Client: The target is a DNA-binding response regulator of the NarL/FixJ family, from Sphingomonas, possibly just one domain of it. Where does the nanobody sit?

Target sequence: MTELTLKGCSILVVEDEYLLAEELSAALAAESVQVVGPAATVEQGTAFLRDTPRLNGAILDVNLRGEPVFDLADMLAEQGVPFMFTTGYDASIIPDRFTHVARYEKPLRMSQIIKTMGQLSYDMKV

Starting nanobody: QVQLQESGGGLVQPGGSLRLSCAASGRTSGTVFTSWFRQAPGKEREFVAVAYRAGGRTFYADSVQGRFTVSRDDAKNTVYLQMNSLKPEDTAVYYCAILVKYSSGEHPLYWGQGTQVTVSS

Backbone model:
């Protein structure tokens, strides 16, 4: 089996709950990830995506207040940046075009998030 | 409008190989990704593999990782799924789907009609 690692990756975090955003960031930083953001809005996330030329992955909260995260997900897909979703209780609202995207229901297990991002970012280490 | 035609399905023995094709026609210039799904009898449709146009990235479901390979031939507007080391649990109707971006900003997802793969001794 090939060991997968996030060391040296840049990962965008889009999450508007302050404590969860800090917990995700800390878990990623413990893996030597350069955390991009965290962004609390789609507008902030979009700005980070534009300003980060070698983004290796993204973690997107489906339940972001005020606006759907899916426009940002479309931009990531267009750029070939791998991403995953985190969800609350209404995960059924994810559009059909994203049914292939990994998703985890809150409350999050950070070890599973790290493992999933490692698998998704594997091809970025070229 | 995009039309998708899957082909290459059939009956194969365990351990065998098949190569599926997904030929796309119509307005495909804005392709974002092409994906494969499968649906076994009595089960929900599940993701198999995806090939993104940008960066040439591919992702696979855990159940097929290392056995299946997705590839693209842009000149023919065709995506392939090479299936090796086939198992009876791979028996399903296989569907391709394509996500296309139009200048309007819309991202429609188009589906093929499916091709049957049966793995049986």
């Amino acid at each position: 089996m090939t060991e997968l690692t996030l060391k040296g990756c840049s990962i965008l975090v889009v999450e508007d709950e302050y404590l969860l955003a800090e917990e995700l960031s800390a878990a990623l930083a413990a893996e030597s990830v350069q955390v991009v953001g965290p962004a609390a809005t789609v507008e902030q996330g979009t700005a980070f995506l534009r300003d980060t030329p070698r983004l290796n992955g993204a973690i997107l909260d489906v339940n972001l207040r005020g606006e759907p995260v899916f426009d940002l997900a479309d931009m990531l897909a267009e750029q070939g940046v791998p991403f995953m979703f985190t969800t609350g209780y209404d995960a059924s609202i994810i559009p059909d075009r994203f049914t292939h995207v990994a998703r985890y229901e809150k409350p999050l297990r950070m070890s599973q998030i790290i493992k999933t991002m490692g698998q998704l970012s594997y091809d970025m280490k070229v | 409008q995009v039309q998708l035609q899957e082909s290459g399905g059939g009956l194969v023995q365990p351990g065998g190989s098949l190569r599926l094709s997904c030929a796309a026609s119509g307005r495909t210039s804005g392709t974002v990704f092409t994906s494969w799904f499968r649906q076994a009898p009595g089960k929900e449709r599940e993701f198999v593999a995806v090939a993104y146009r940008a960066g040439g990235r591919t992702f696979y479901a855990d159940s097929v990782q290392g056995r299946f390979t997705v590839s693209r031939d842009d000149a023919k507007n065709t995506v392939y799924l090479q299936m090796n080391s086939l198992k009876p649990e791979d028996t399903a109707v296989y569907y391709c789907a394509i996500l296309v971006k139009y200048s309007s900003g819309e991202h429609p997802l188009y589906w093929g009609q499916g091709t049957q793969v049966t793995v049986s001794s």

Consultant: On a patch of helices and loops. Its CDR1 lies against target Ala77, Glu78 and His100, CDR2 extends across target Gly80, Pro82, Leu120 and Met124, and CDR3 meets the target's charged Asp74, Glu78, Asp96 and Arg97. Numbering runs sequentially along each chain, without an antibody scheme. All structures and outcomes here are computed predictions, plausible but untested by experiment.

Client: The first step is Y52L, in CDR2. Binder Tyr52 rests on target Ala77 and hydrogen-bonds to His100. What happens?

Consultant: The variant ranks lower than the start, which remains the working design. It has no reliable placement on the target, perhaps because leucine lacks both the ring and the hydroxyl.

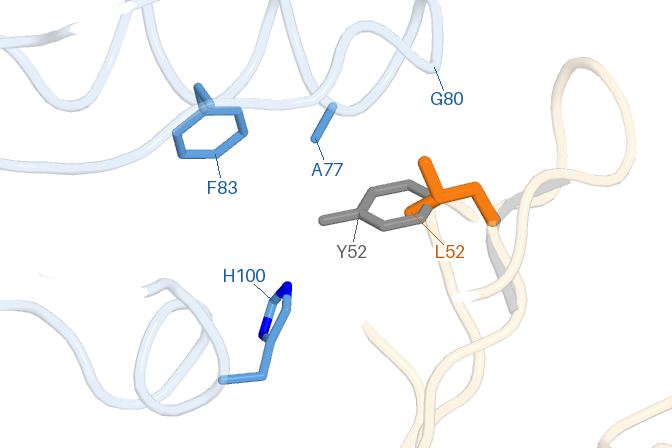
Y52L overlaid on the earlier pose, with the old side chain gray, the new one orange, and target Ala77, Gly80 and His100 blue. Throughout, dashed lines are the polar contacts of just the one model drawn; the text follows the consensus of the predictions, so the two can differ.

Client: What about G55R? Binder Gly55, in CDR2, has no consistent contact.

Consultant: That is a large predicted gain, and it joins the working design. Arg55 hydrogen-bonds to the backbone of target Leu55 and Gln79 and lies against Gly80 and Met124, although binder Arg57 loses its backbone bond to target Gly80. Arginine probably has the length to bring hydrogen-bond donors to carbonyls that were out of reach.

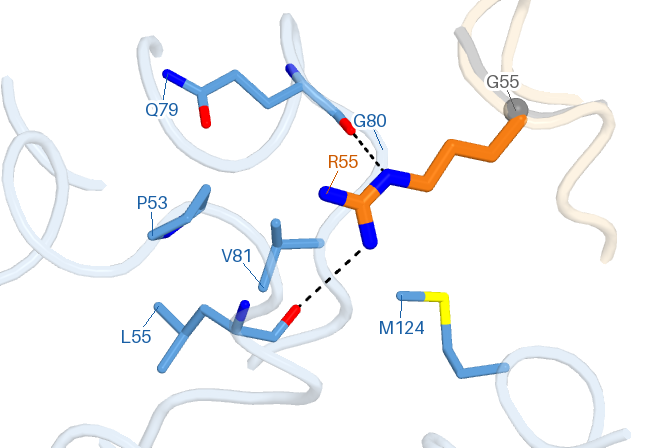
G55R with target Leu55, Gln79, Gly80 and Met124.

Client: And V50G/Y52F/L99V? In CDR2, Val50 touches target His100 and Tyr52 bonds to it; in CDR3, Leu99 leans on target Arg97.

Consultant: Predicted affinity falls sharply, and no dependable pose emerges. Removing both the valine side chain and the tyrosine hydroxyl may leave target His100 poorly held, but the replacements cannot be judged separately.

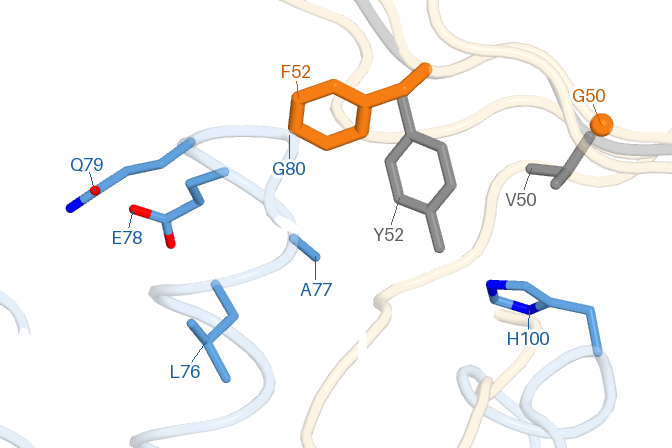
Y52F and V50G superimposed on the earlier pose, near target Ala77, Gly80 and His100.

Client: How does F33L/L99T/H107L fare? Phe33 in CDR1 contacts target His100, binder Leu99 meets target Arg97, and His107 in CDR3 touches target Asp74 and hydrogen-bonds to Glu78.

Consultant: It ranks far lower. Leu33 only grazes target Arg97 and His100, while Thr99 still meets Arg97. Leu107 keeps target Asp74 but cannot bond to Glu78, and binder Arg55 loses its bond to target Leu55. Looser packing and lost hydrogen bonds may both contribute.

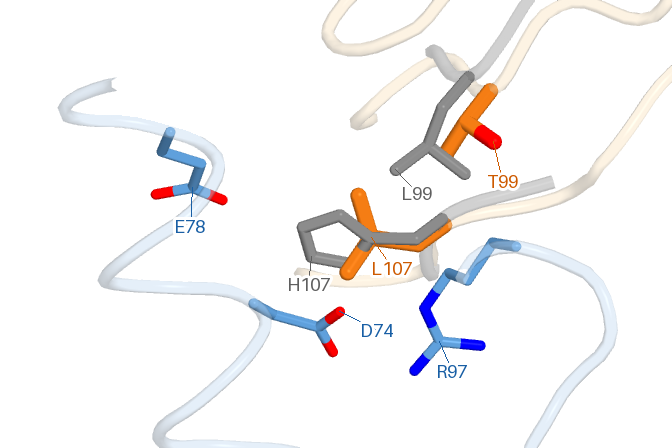
H107L and L99T with target Asp74, Glu78 and Arg97.

Client: What does L99N do alone, replacing the binder leucine that rests on target Arg97?

Consultant: Predicted affinity rises, so the working design now carries G55R/L99N. Asn99 keeps that contact, and binder Phe33 and His107 now reach target Arg97 too. A compact polar side chain may suit this charged neighbour and let the surrounding rings settle closer.

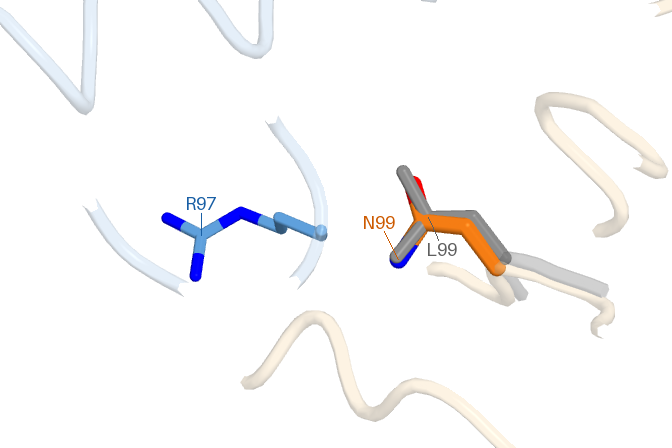
L99N beside target Arg97.

Client: Then F33L by itself? Binder Phe33 now lies against target Arg97 and His100.

Consultant: A predicted loss. Leu33 retains only His100. Contacts shift elsewhere: framework Phe37 reaches target His100, but binder Val50 leaves it and Tyr52 loses its hydrogen bond there. The flat ring probably helps organise this cluster.

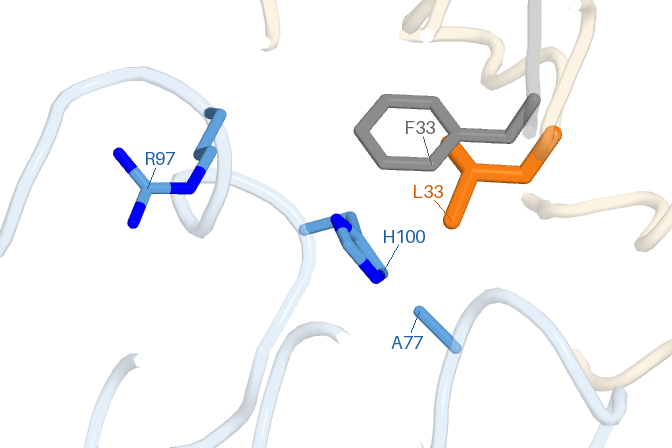
F33L with target Ala77, Arg97 and His100.

Client: And F33A, trimming that same ring to a methyl group?

Consultant: Predicted affinity is much lower, and the nanobody's placement becomes uncertain. Alanine is presumably too short to span target Arg97 and His100.

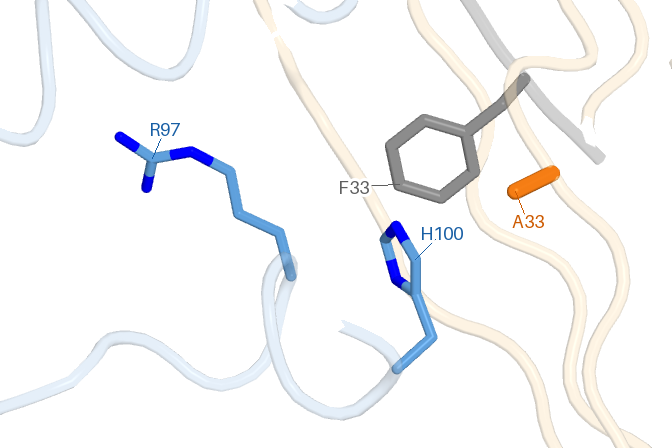
F33A near target Arg97 and His100.

Client: F33R puts a long, positive side chain by those target residues. How does it compare?

Consultant: It ranks far lower, without a trustworthy pose. Repulsion from target Arg97 could add to the cost of losing the ring.

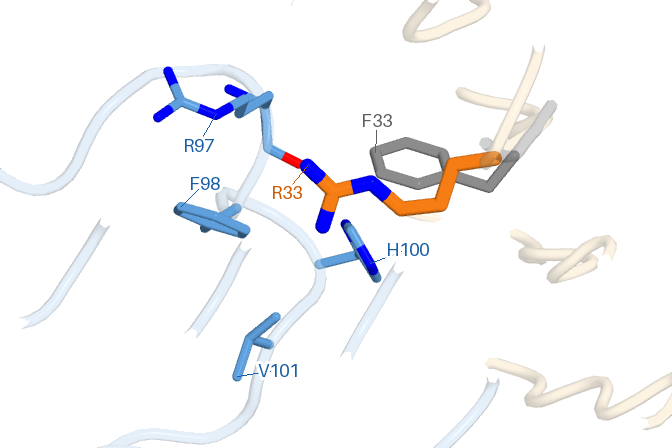
F33R laid onto the earlier pose, with target Arg97, Phe98, His100 and Val101.

Client: What about L109T? Leu109, in CDR3, sits against target Asp96 and Arg97.

Consultant: Predicted affinity falls. Thr109 just brushes target Arg97, though binder Phe33 picks up target Ala77. Threonine likely offers too little nonpolar surface to cover that loop.

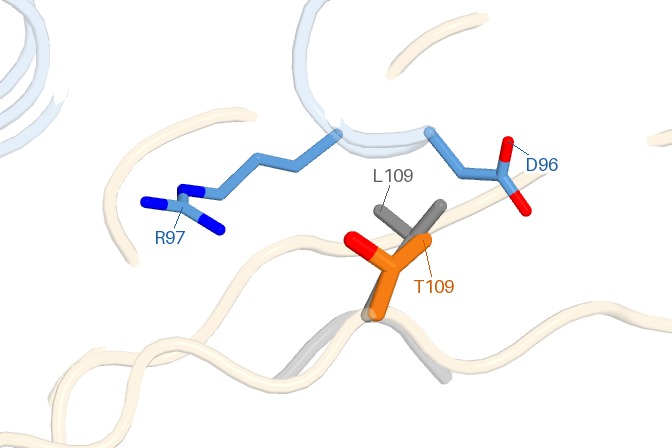
L109T with target Asp96 and Arg97.

Client: Y52Q puts an amide where the binder's tyrosine meets target Ala77 and His100. What follows?

Consultant: A large predicted loss, with no well-defined pose. Glutamine can form hydrogen bonds, so that ability alone seems insufficient; tyrosine may work because its rigid ring both packs and aims the hydroxyl.

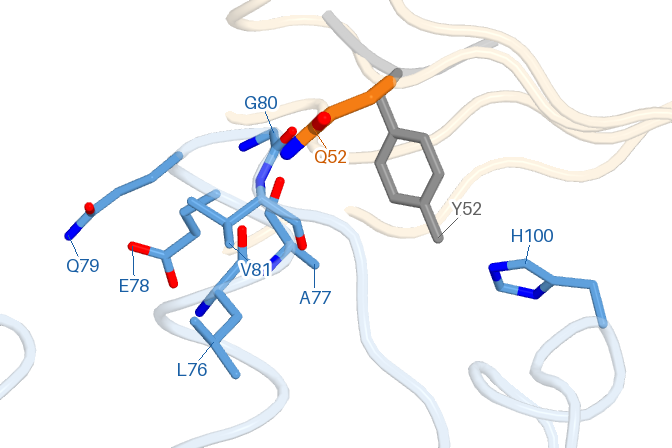
Y52Q overlaid on the earlier pose, among target Ala77, Gly80 and His100.

Client: And R55S? Binder Arg55 bonds to the backbone of target Leu55 and touches Gly80 and Met124, while sitting near the target's similarly charged Arg54.

Consultant: The variant ranks much lower and cannot be placed reliably. Any relief from charge repulsion appears outweighed by losing arginine's reach.

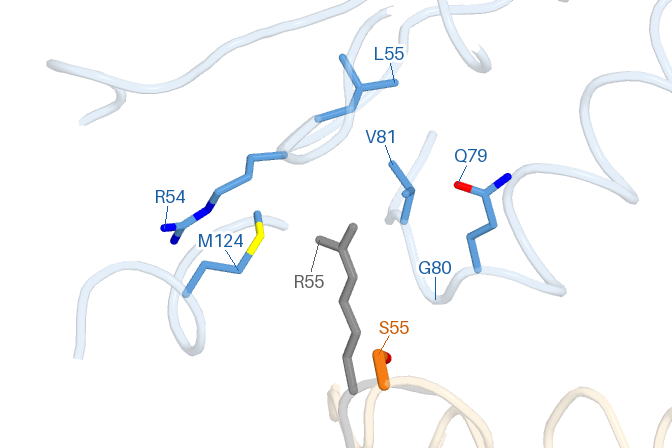
R55S with target Arg54, Leu55, Gly80 and Met124.

Client: F33D offers a negative charge where the binder's ring contacts target Arg97 and His100. What is the result?

Consultant: Predicted affinity falls steeply. There is no credible pose to support a salt bridge with target Arg97. With either charge faring poorly, aromatic packing looks like this position's job.

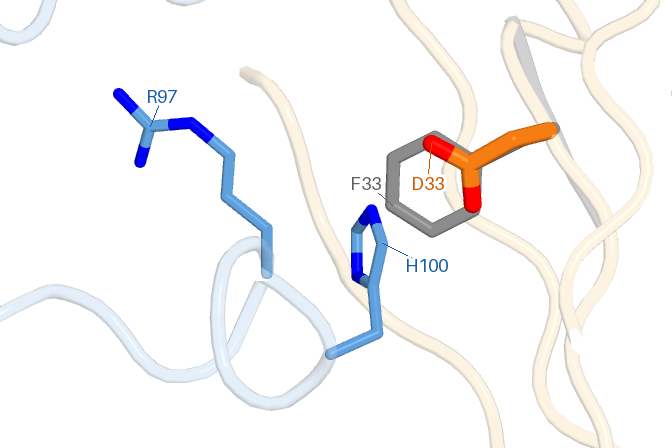
F33D beside target Arg97 and His100.

Client: How about R55A, shortening the binder side chain that reaches target Leu55, Gly80 and Met124?

Consultant: Predicted affinity is lower. Ala55 makes no lasting contact, binder Phe33 leaves target Arg97, and binder His107 loses its bond to target Glu78. New contacts, including a hydrogen bond from binder Asp62 to target Gln119, apparently do not make up for this.

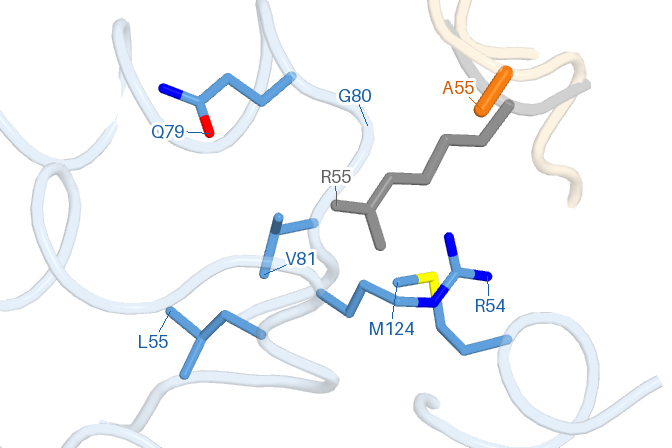
R55A with target Arg54, Leu55, Gly80 and Met124.

Client: And L109Q, in place of the binder leucine on target Asp96 and Arg97?

Consultant: That brings a large predicted loss. Gln109 hardly reaches either residue, binder Asn99 loses target Arg97, and binder His107 switches its hydrogen bond from target Glu78 to Asp74. Together with threonine, this suggests the position needs hydrophobic bulk despite its charged partners.

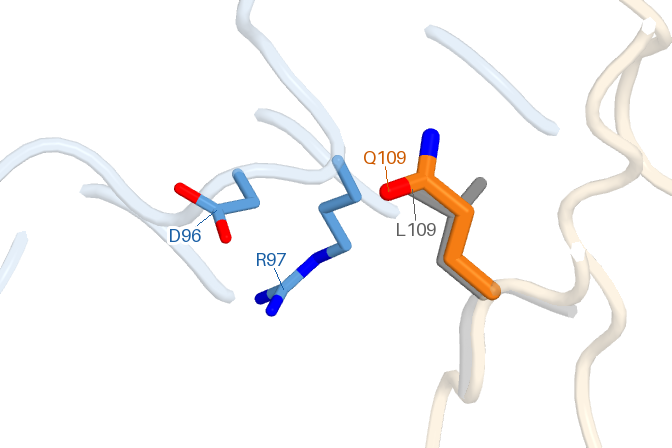
L109Q near target Asp96 and Arg97.

Client: What does R57N do? Arg57, in CDR2, rests on target Pro82 and Met124.

Consultant: Predicted affinity is essentially unchanged, and the working design keeps arginine. Asn57 holds target Met124 and trades Pro82 for a backbone hydrogen bond to Gly80. Binder Tyr52 takes over from Arg55 against target Gly80, and binder Phe33 loses target Arg97. These exchanges may simply cancel.

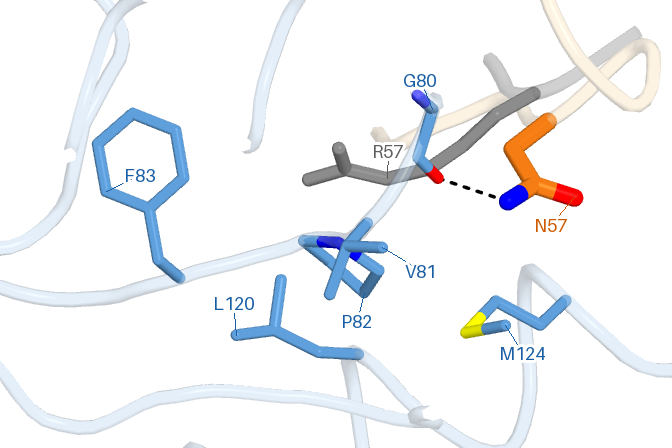
R57N with target Gly80, Pro82 and Met124.

Client: R55F puts a ring where the binder's arginine meets target Leu55, Gly80 and Met124. How does it rank?

Consultant: Far lower. Phe55 merely skims target Gln79. Size seems no substitute for a flexible side chain that donates hydrogen bonds to the target's backbone.

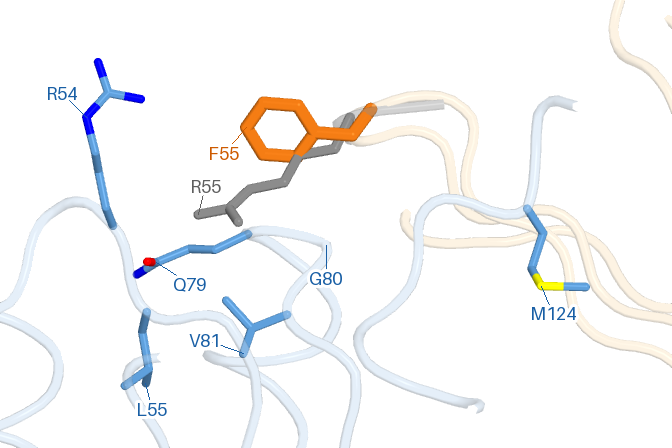
R55F with target Leu55, Gln79, Gly80 and Met124.

Client: What about R57Y/K101G/L109F? Binder Arg57 touches target Pro82 and Met124, Lys101 in CDR3 forms a salt bridge with target Glu78, and binder Leu109 covers target Asp96 and Arg97.

Consultant: This step ranks higher and becomes the working design. Tyr57 keeps the old contacts and adds a hydrogen bond to the backbone of target Leu120. Phe109 retains leucine's partners, while Gly101 scarcely meets target Glu78. Binder Phe33 gains target Ala77, and binder His107 adds a bond to target Asp74. The new rings and hydrogen bonds may outweigh the lost salt bridge, but no single replacement can take the credit.

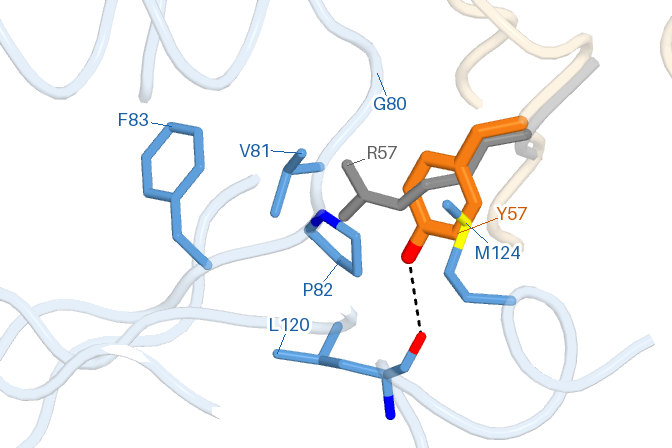
R57Y with target Pro82, Leu120 and Met124.

Client: Which design comes out best overall?

Consultant: The one carrying G55R/R57Y/L99N/K101G/L109F. Its predicted affinity is far higher than the starting nanobody's, and its interface is modelled with confidence.

Final sequence: QVQLQESGGGLVQPGGSLRLSCAASGRTSGTVFTSWFRQAPGKEREFVAVAYRARGYTFYADSVQGRFTVSRDDAKNTVYLQMNSLKPEDTAVYYCAINVGYSSGEHPFYWGQGTQVTVSS

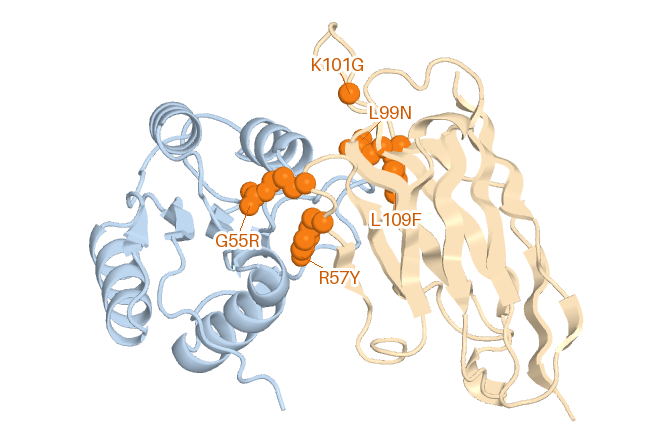
The whole final complex, with the target pale blue, the binder pale orange and side chains that differ from the start as orange spheres.

Client: So what does this target want from a binder?

Consultant: The predictions favor an aromatic cluster around target His100 and Ala77: binder Phe33 for packing and Tyr52 for both ring and hydroxyl, with Phe47 and Val50 alongside. They also favor arginine at binder position 55, long enough to bond to the backbone of target Leu55 even with a positive charge nearby.

Around target Arg97, they favor polar asparagine over leucine at binder position 99, and a sizeable hydrophobic residue, leucine or phenylalanine, at 109. Binder His107 supplies hydrogen bonds to target Asp74 and Glu78, though no step isolates its worth. Binder position 57 is more permissive, and the salt bridge from 101 appears dispensable, at least alongside Tyr57 and Phe109.

On the binder, the predictions argue against aliphatic or charged residues at 33, leucine or glutamine at 52, small residues or phenylalanine at 55, and polar threonine or glutamine at 109.